# Designing a minibinder against an insect endonuclease-reverse transcriptase

The binder covered a surface of the Endopterygota endonuclease-reverse transcriptase made up of a patch of strands, the loops around it and a neighbouring helical stretch. The starting design was a minibinder of 69 residues with three helices. All structures and binding outcomes here were predicted by computation, and none was measured.

Target sequence: MERLDEKLQPIITANKNLKIKVENLEKEVETLKRGKKQSNLIMFGVNEGERSTHELIIINIFKTDLDIQFQEHEINKIYRLGKEKSSGKPRPILFSFVSEWKKNKVMEKKKNLKNVYVTEDYTKEVLEKRKTLQAQLKEEREKGNIAYLKFDKLIVKGKTNNTNNEKRKREISTSHKTMLNQGNNKL

Starting design: SKPDNLWWMLEYHAKRTQDLLKDMSKDDELYDELQSKVNRAIELMNRIDAGENDDEFIEETFEVIEFLQ

Predicted starting complex, target first:
């Protein structure tokens, strides 16, 4: 019994170390996935057509509806999501911005889009985080606070007392009122 | 058309939520609510296919989409 325990201890230690390493690698993979997806949007409502025309169509929508100018090739990795069907419903387009800053400018004005809609490209882990925040979001709105989700964070814009601890609530942003226009009605 | 765009938004978000549910315990507090919203999204998709497009329907559809996104 004692000899068996001594023989098993190196295996137990190696197993523990491997579990820690796997956990760290999974976190690193998630960080890389989020970094890759942060420049992506999904657009709904662009009629089916030649793939080569999609860049110009998207740029024209942003100019026309948002008054945001893009240079050629500032939007790339453009493709339709889902299987080809004859349903007549245009499939969503996934595309990437070269500059995340310009993606954020589009998202700030997304309510001005007339015939199309956009959403961010979330990882499964971000989507799960957003679902776990739903209870807190509902609770804050029932208190009368203005609240919304921004990516993986809950933003609460409440009465003056609710915003006093902004440094301690970086994951729940209360940065004054700059987020109010982005989160409330963008669907 | 606007209902067709909403159909794809419902499909996209419902599908991603279904994938999340596959790895979630049925004992999780969120499971039943998320499954109910996915089922509601599918029902709304069917109603779009049947031609519904009035303002109340559109508003409800946006509420489900907002919850799922």
């Amino acid at each position: 019994m004692e000899r068996l325990d001594e023989k098993l201890q190196p295996i137990i230690t190696a197993n523990k170390n491997l579990k820690i390493k796997v956990e760290n690698l999974e976190k690193e993979v998630e960080t890389l996935k989020r970094g890759k997806k942060q420049s992506n949007l999904i657009m709904f409502g662009v009629n089916e057509g030649e793939r080569s025309t999609h860049e110009l169509i998207i740029i024209n929508i942003f100019k026309t509806d948002l008054d945001i100018q893009f240079q050629e090739h500032e939007i790339n990795k453009i493709y339709r999501l889902g299987k080809e069907k004859s349903s007549g419903k245009p499939r969503p387009i996934l595309f990437s911005f070269v500059s995340e800053w310009k993606k954020n400018k589009v998202m700030e004005k997304k309510k001005n889009l007339k015939n199309v809609y956009v959403t961010e490209d979330y990882t499964k882990e971000v989507l799960e985080k957003r679902k776990t925040l739903q209870a807190q979001l509902k609770e804050e709105r029932e208190k009368g606070n203005i609240a919304y989700l921004k990516f993986d964070k809950l933003i609460v814009k409440g009465k003056t007392n609710n915003t006093n601890n902004e440094k301690r609530k970086r994951e729940i942003s209360t940065s004054h009122k700059t987020m109010l226009n982005q989160g409330n009605n963008k669907l | 058309s606007k209902p067709d765009n909403l159909w794809w938004m419902l499909e996209y978000h419902a599908k991603r939520t279904q994938d999340l549910l596959k790895d979630m315990s049925k004992d999780d507090e969120l499971y039943d609510e998320l499954q109910s919203k996915v089922n509601r999204a599918i029902e709304l998709m069917n109603r779009i296919d049947a031609g519904e497009n009035d303002d109340e329907f559109i508003e409800e559809t946006f509420e489900v989409i907002e919850f799922l996104q």

Each variant was made from the running best, initially the starting design, and compared with it.

## Helix 1 and the target's Lys89 loop

W8S likely made the binder far looser than the running best. The binder's Trp8 had rested against the target's Phe44, Lys89, Pro90, Arg91 and Pro92, with hydrogen bonds to the backbone of Lys89 and Pro90. Serine gave no reliable pose, plausibly because so small and polar a side chain could not cover this largely nonpolar patch.

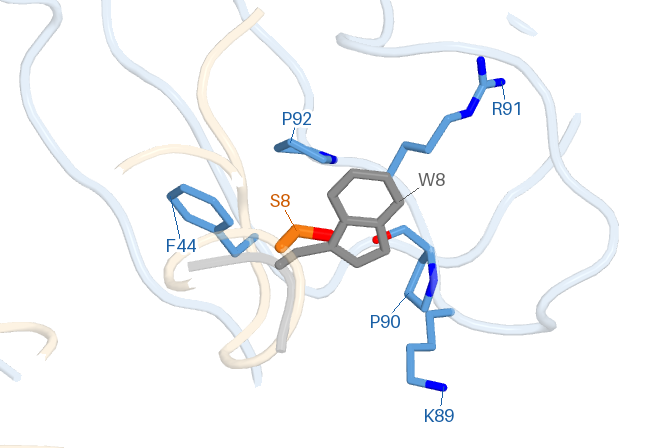
W8S laid onto the earlier pose, with the old side chain gray, the new one orange, and target residues Phe44 and Lys89 to Pro92 blue. Only one of the repeated predictions is pictured each time, with dashes for its possible hydrogen bonds; the description keeps to bonds found in a majority of the models.

Versus the running best, W8E was predicted to bind far worse. Again the binder could not be placed with confidence. Although the target's Lys89 offered an opposite charge, burying a carboxylate against its Phe44 and prolines was probably too costly.

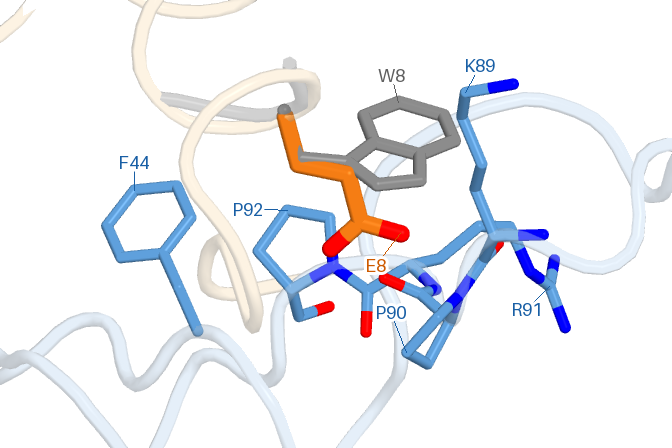
W8E laid onto the earlier pose, beside target Phe44, Lys89, Pro90, Arg91 and Pro92.

## Helix 3 and the target's helical stretch

For the binder carrying L20M, F62Q and Q69K, the modelled association was disfavored relative to the running best. Met20 kept the target's Leu127 and Glu128 but traded Lys124 for Lys131, and Gln62 lost the phenylalanine's contact with target Tyr117. Lys69 added a backbone hydrogen bond to target Lys131 but brought its positive charge near target Lys110. The binder's Glu66 also lost its salt bridge to target Arg141. Repulsion and reduced aromatic packing could both have contributed.

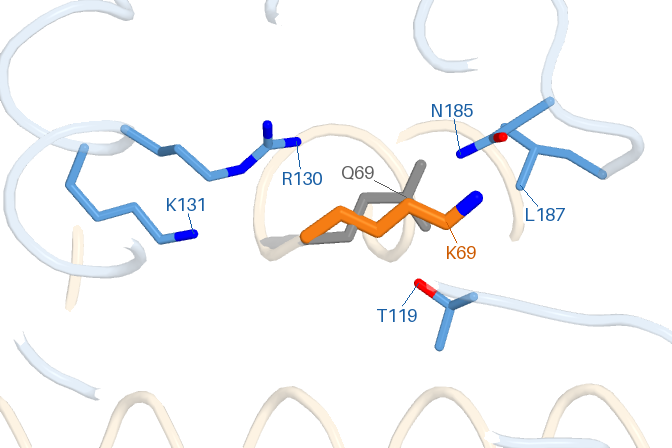
Q69K with target Thr119, Arg130, Lys131, Asn185 and Leu187.

The computed binding call for E66W was essentially no change. The salt bridge to target Arg141 disappeared, and the tryptophan only grazed target Asn184, which suggested that this charge pair contributed little.

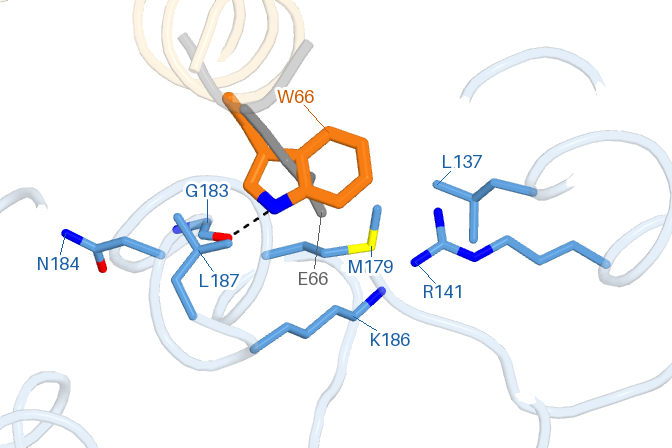
E66W with target residues including Leu137, Arg141 and Asn184.

## The target's strand patch

N5L, M9Y and I65F together likely made the binder far looser than the running best. Asn5 had hydrogen-bonded to the backbone of target Asn115 and touched Gly45 and Tyr117. Leucine, whose side chain cannot form that bond, lay against the target's Phe44, Gly45 and Val116. Tyr9 kept target Phe44 and Tyr117 but lost Leu187, while Phe65 left Leu187 for Tyr117 and Met179. Target Tyr117 also lost the binder's Phe62 and gained a hydrogen bond from its Gln69. Crowding by two new rings, or the missing Asn5 bond, may have been responsible.

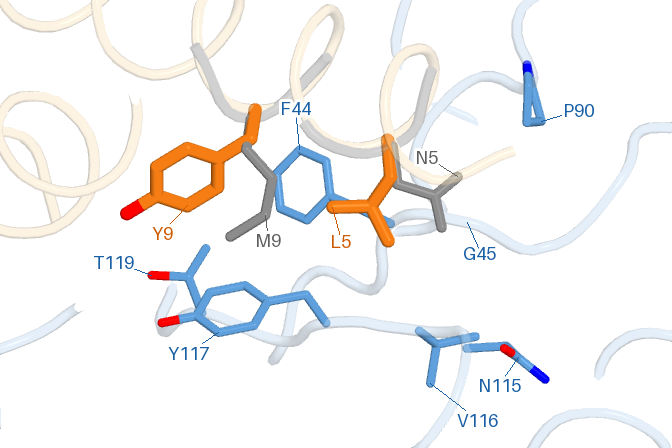
N5L and M9Y with target residues including Phe44, Gly45, Asn115 and Tyr117.

Versus the running best, the variant with Y12F, D23Q and L68G was predicted to bind far worse. Phe12 stayed on the target's Ile42 and Phe44 but exchanged Leu81 for Thr119. Gln23 still touched target Lys124, without the aspartate's salt bridge, and Gly68 kept the backbone hydrogen bond to target Lys131. The pose shifted, moving the hydrogen bond of binder Arg16 from the backbone of target Tyr122 to that of Glu120, and bringing binder Asp28 near the like-charged target Glu128. Glycine may also have destabilized helix 3, but no single cause was isolated.

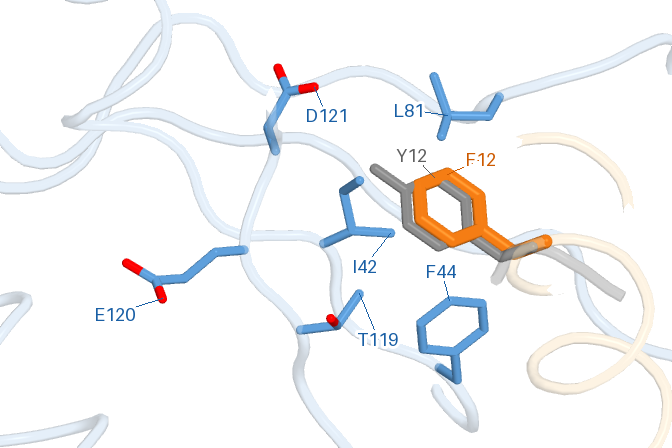
Y12F with target residues including Ile42, Phe44, Leu81 and Thr119.

## The end of helix 3 and the target's Lys131

For the binder carrying K2Y, E66Q and F67E, the predicted association was about on par with the running best. Position 2 let go of target Tyr117, and position 66 of target Arg141. Glu67 only brushed target Lys131, whereas Phe67 had hydrogen-bonded to it through the backbone and leaned on target Gln134. The contacts did not explain why these losses cost so little.

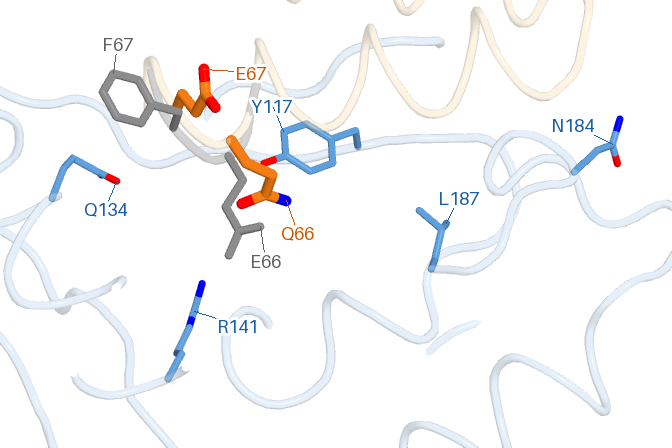
E66Q and F67E with target Tyr117, Gln134, Arg141, Asn184 and Leu187.

The computed call for L34N, E66A and F67Y was a gain, and all three mutations were carried forward. Asn34 lay against target Lys131 as the leucine had, and Ala66 gave up the bridge to target Arg141. Tyr67 stayed on target Gln134 but lost the backbone bond to Lys131, while the binder's Thr17 newly touched and hydrogen-bonded to that lysine. More polar surroundings may have suited its charged tip, though no one mutation could be credited.

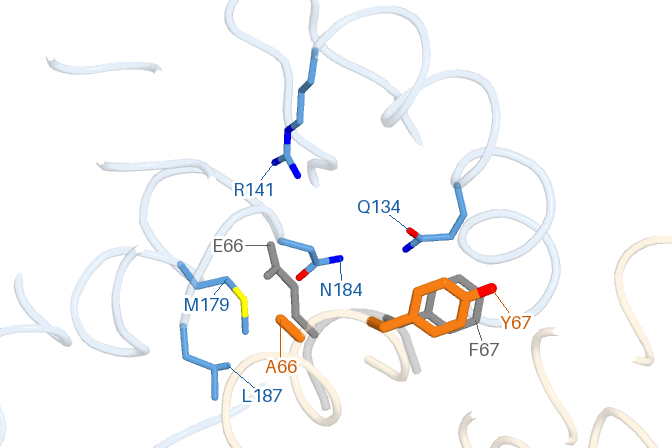
E66A and F67Y with target Gln134, Arg141, Met179, Asn184 and Leu187.

A66S likely left the binder neither tighter nor looser than the running best, so Ala66 stayed. Neither side chain made a lasting target contact, and the binder's Phe62 lost touch with target Leu187 at no evident cost.

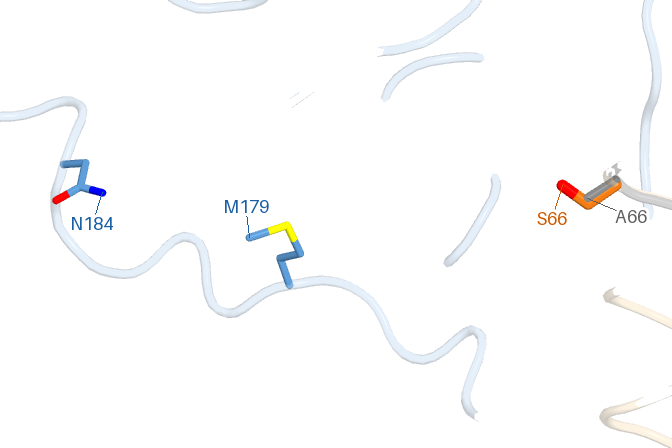
A66S with target Met179 and Asn184.

Versus the running best, L68D was expected to bind far worse. A salt bridge to target Lys131 replaced the backbone hydrogen bond, but the binder moved, separating its Asn5 from target Tyr117 and its Phe62 from target Leu187. Both variants that replaced Leu68 shifted the pose, so the leucine may have helped hold helix 3 in place.

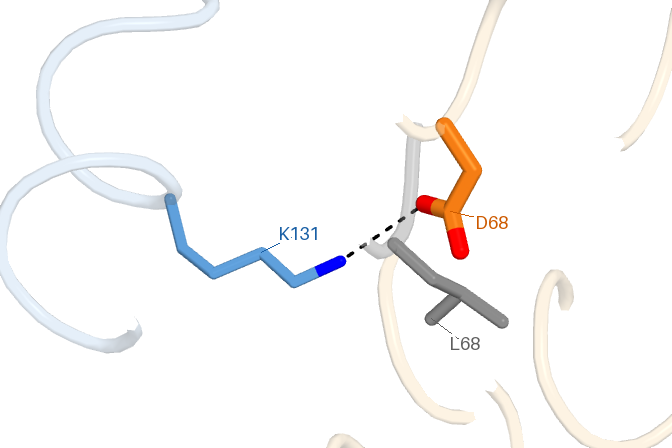
L68D with target Lys131.

## Helix 1 across the target's strands and loops

For the binder carrying W8V, the modelled association was favored over the running best, and the mutation was kept. Valine retained the target's Phe44, Lys89 and Pro92, while giving up Pro90, Arg91 and both hydrogen bonds to the loop backbone. Alongside the serine and glutamate results, this suggested that the site needed nonpolar character more than bulk. Why valine surpassed tryptophan was not evident from the contacts.

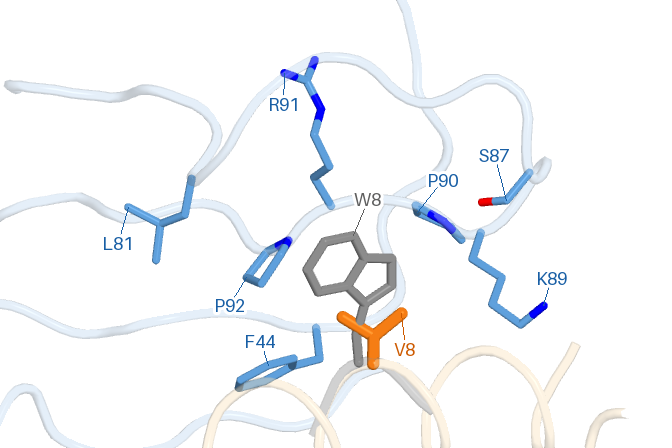
W8V with target residues including Phe44, Lys89, Pro90 and Pro92.

The computed call for M9Q, Y12R and R16Q was a large loss. No dependable pose emerged. Met9 had covered the target's Phe44 and Tyr117, and Tyr12 its Ile42 and Phe44, while Arg16 had bonded to the backbone of target Tyr122 and touched Leu127. Polar and charged groups probably suited the hydrophobic strands poorly, and glutamine may have lacked the reach of Arg16.

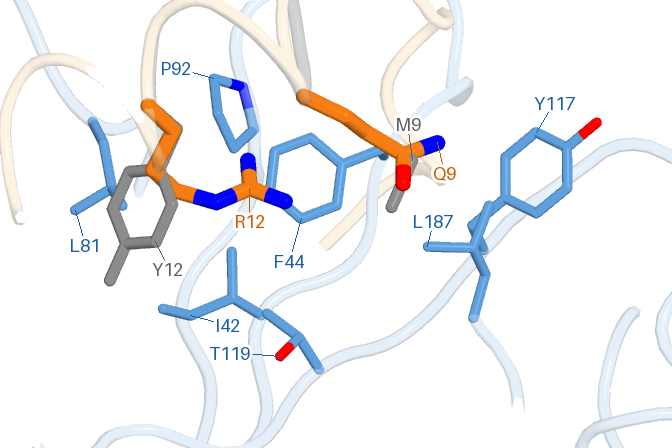
Y12R and M9Q laid onto the earlier pose, with target residues including Ile42, Phe44 and Tyr117.

V8E, R16E and A66P likely made a far looser binder than the running best. Its position on the target became uncertain. Glutamate again replaced a nonpolar residue facing target Phe44 and Pro92, and the arginine that had bonded to the backbone of target Tyr122 was gone. Ala66 had no stable contact to lose, but proline could have distorted helix 3.

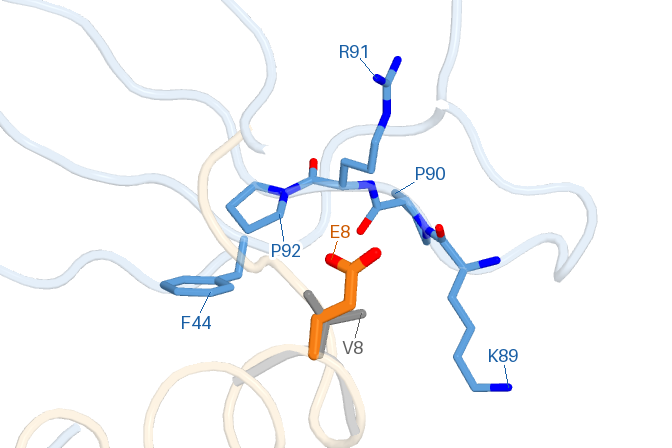
V8E laid onto the earlier pose, beside target Phe44 and Lys89 to Pro92.

Versus the running best, the combination of M9R, L30M and D49Y was predicted to bind far worse. It could not be placed reliably. Arginine put a charge where Met9 had met target Phe44 and Tyr117, and tyrosine removed the charge that had paired Asp49 with target Lys89. Either seemed more disruptive than the conservative change at Leu30, which had rested on target Lys131 and Thr132, but the effects were not separated.

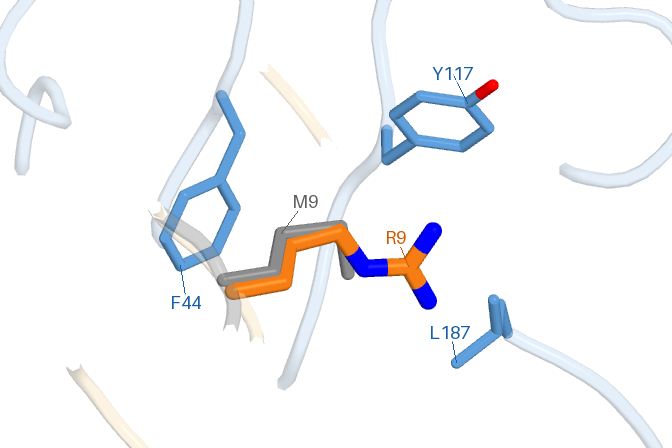
M9R laid onto the earlier pose, with target Phe44, Tyr117 and Leu187.

For the binder carrying E11Y, the computed association was strongly disfavored relative to the running best. Glu11 had formed a salt bridge with target Lys85, and with neutral tyrosine no convincing pose remained. That charge pair may have anchored helix 1 to the loop.

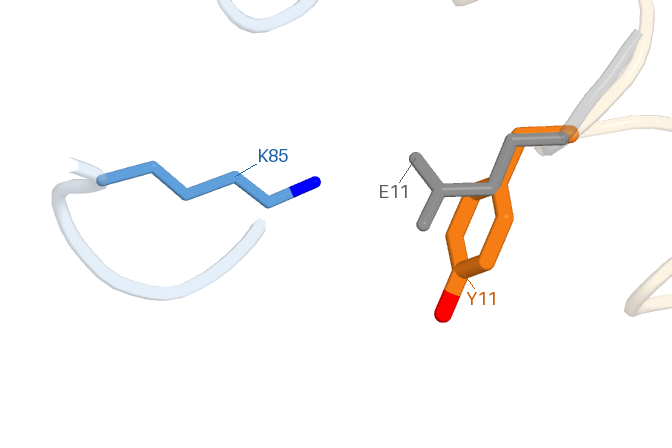
E11Y laid onto the earlier pose, with target Lys85.

## The whole interface

The overall best design carried W8V, L34N, E66A and F67Y. It was predicted to bind far better than the starting design, with a confidently modelled interface.

Final design: SKPDNLWVMLEYHAKRTQDLLKDMSKDDELYDENQSKVNRAIELMNRIDAGENDDEFIEETFEVIAYLQ

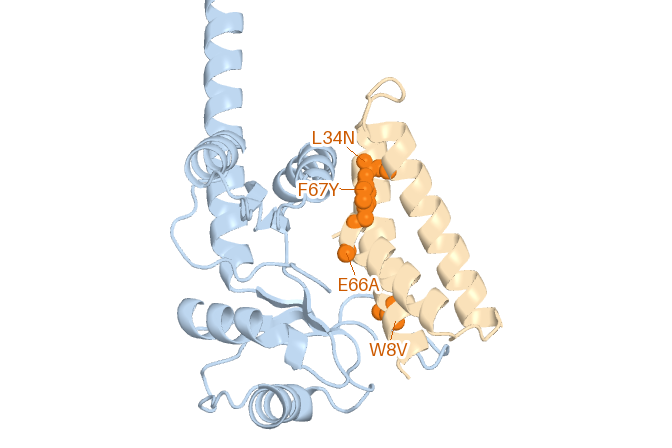
The final complex, with the target pale blue, the binder pale orange and the side chains that differ from the start as orange spheres.

The predictions favored a binder whose helix 1 laid hydrophobic side chains (Val8, Met9 and Tyr12) over the target's Ile42, Phe44, Pro92 and Tyr117. Around them, the binder's Asn5 and Arg16 hydrogen-bonded to target backbone, and its acidic Glu11, Asp23 and Asp49 paired with target Lys85, Lys124 and Lys89, respectively. Of these binder positions, only 8 and 11 were tested alone. On the helical stretch, the favored design surrounded target Lys131 with polar Thr17 and Asn34, nonpolar Leu20 and Leu30 and the backbone of Leu68, and set aromatic Tyr67 on target Gln134. Binder position 66 tolerated varied side chains.

The predictions disfavored serine or glutamate at binder position 8, tyrosine at 11 and aspartate at 68, despite its new salt bridge. Less certainly, because other mutations came with them, they also argued against polar or charged replacements at 9 and 12 and against removing Arg16.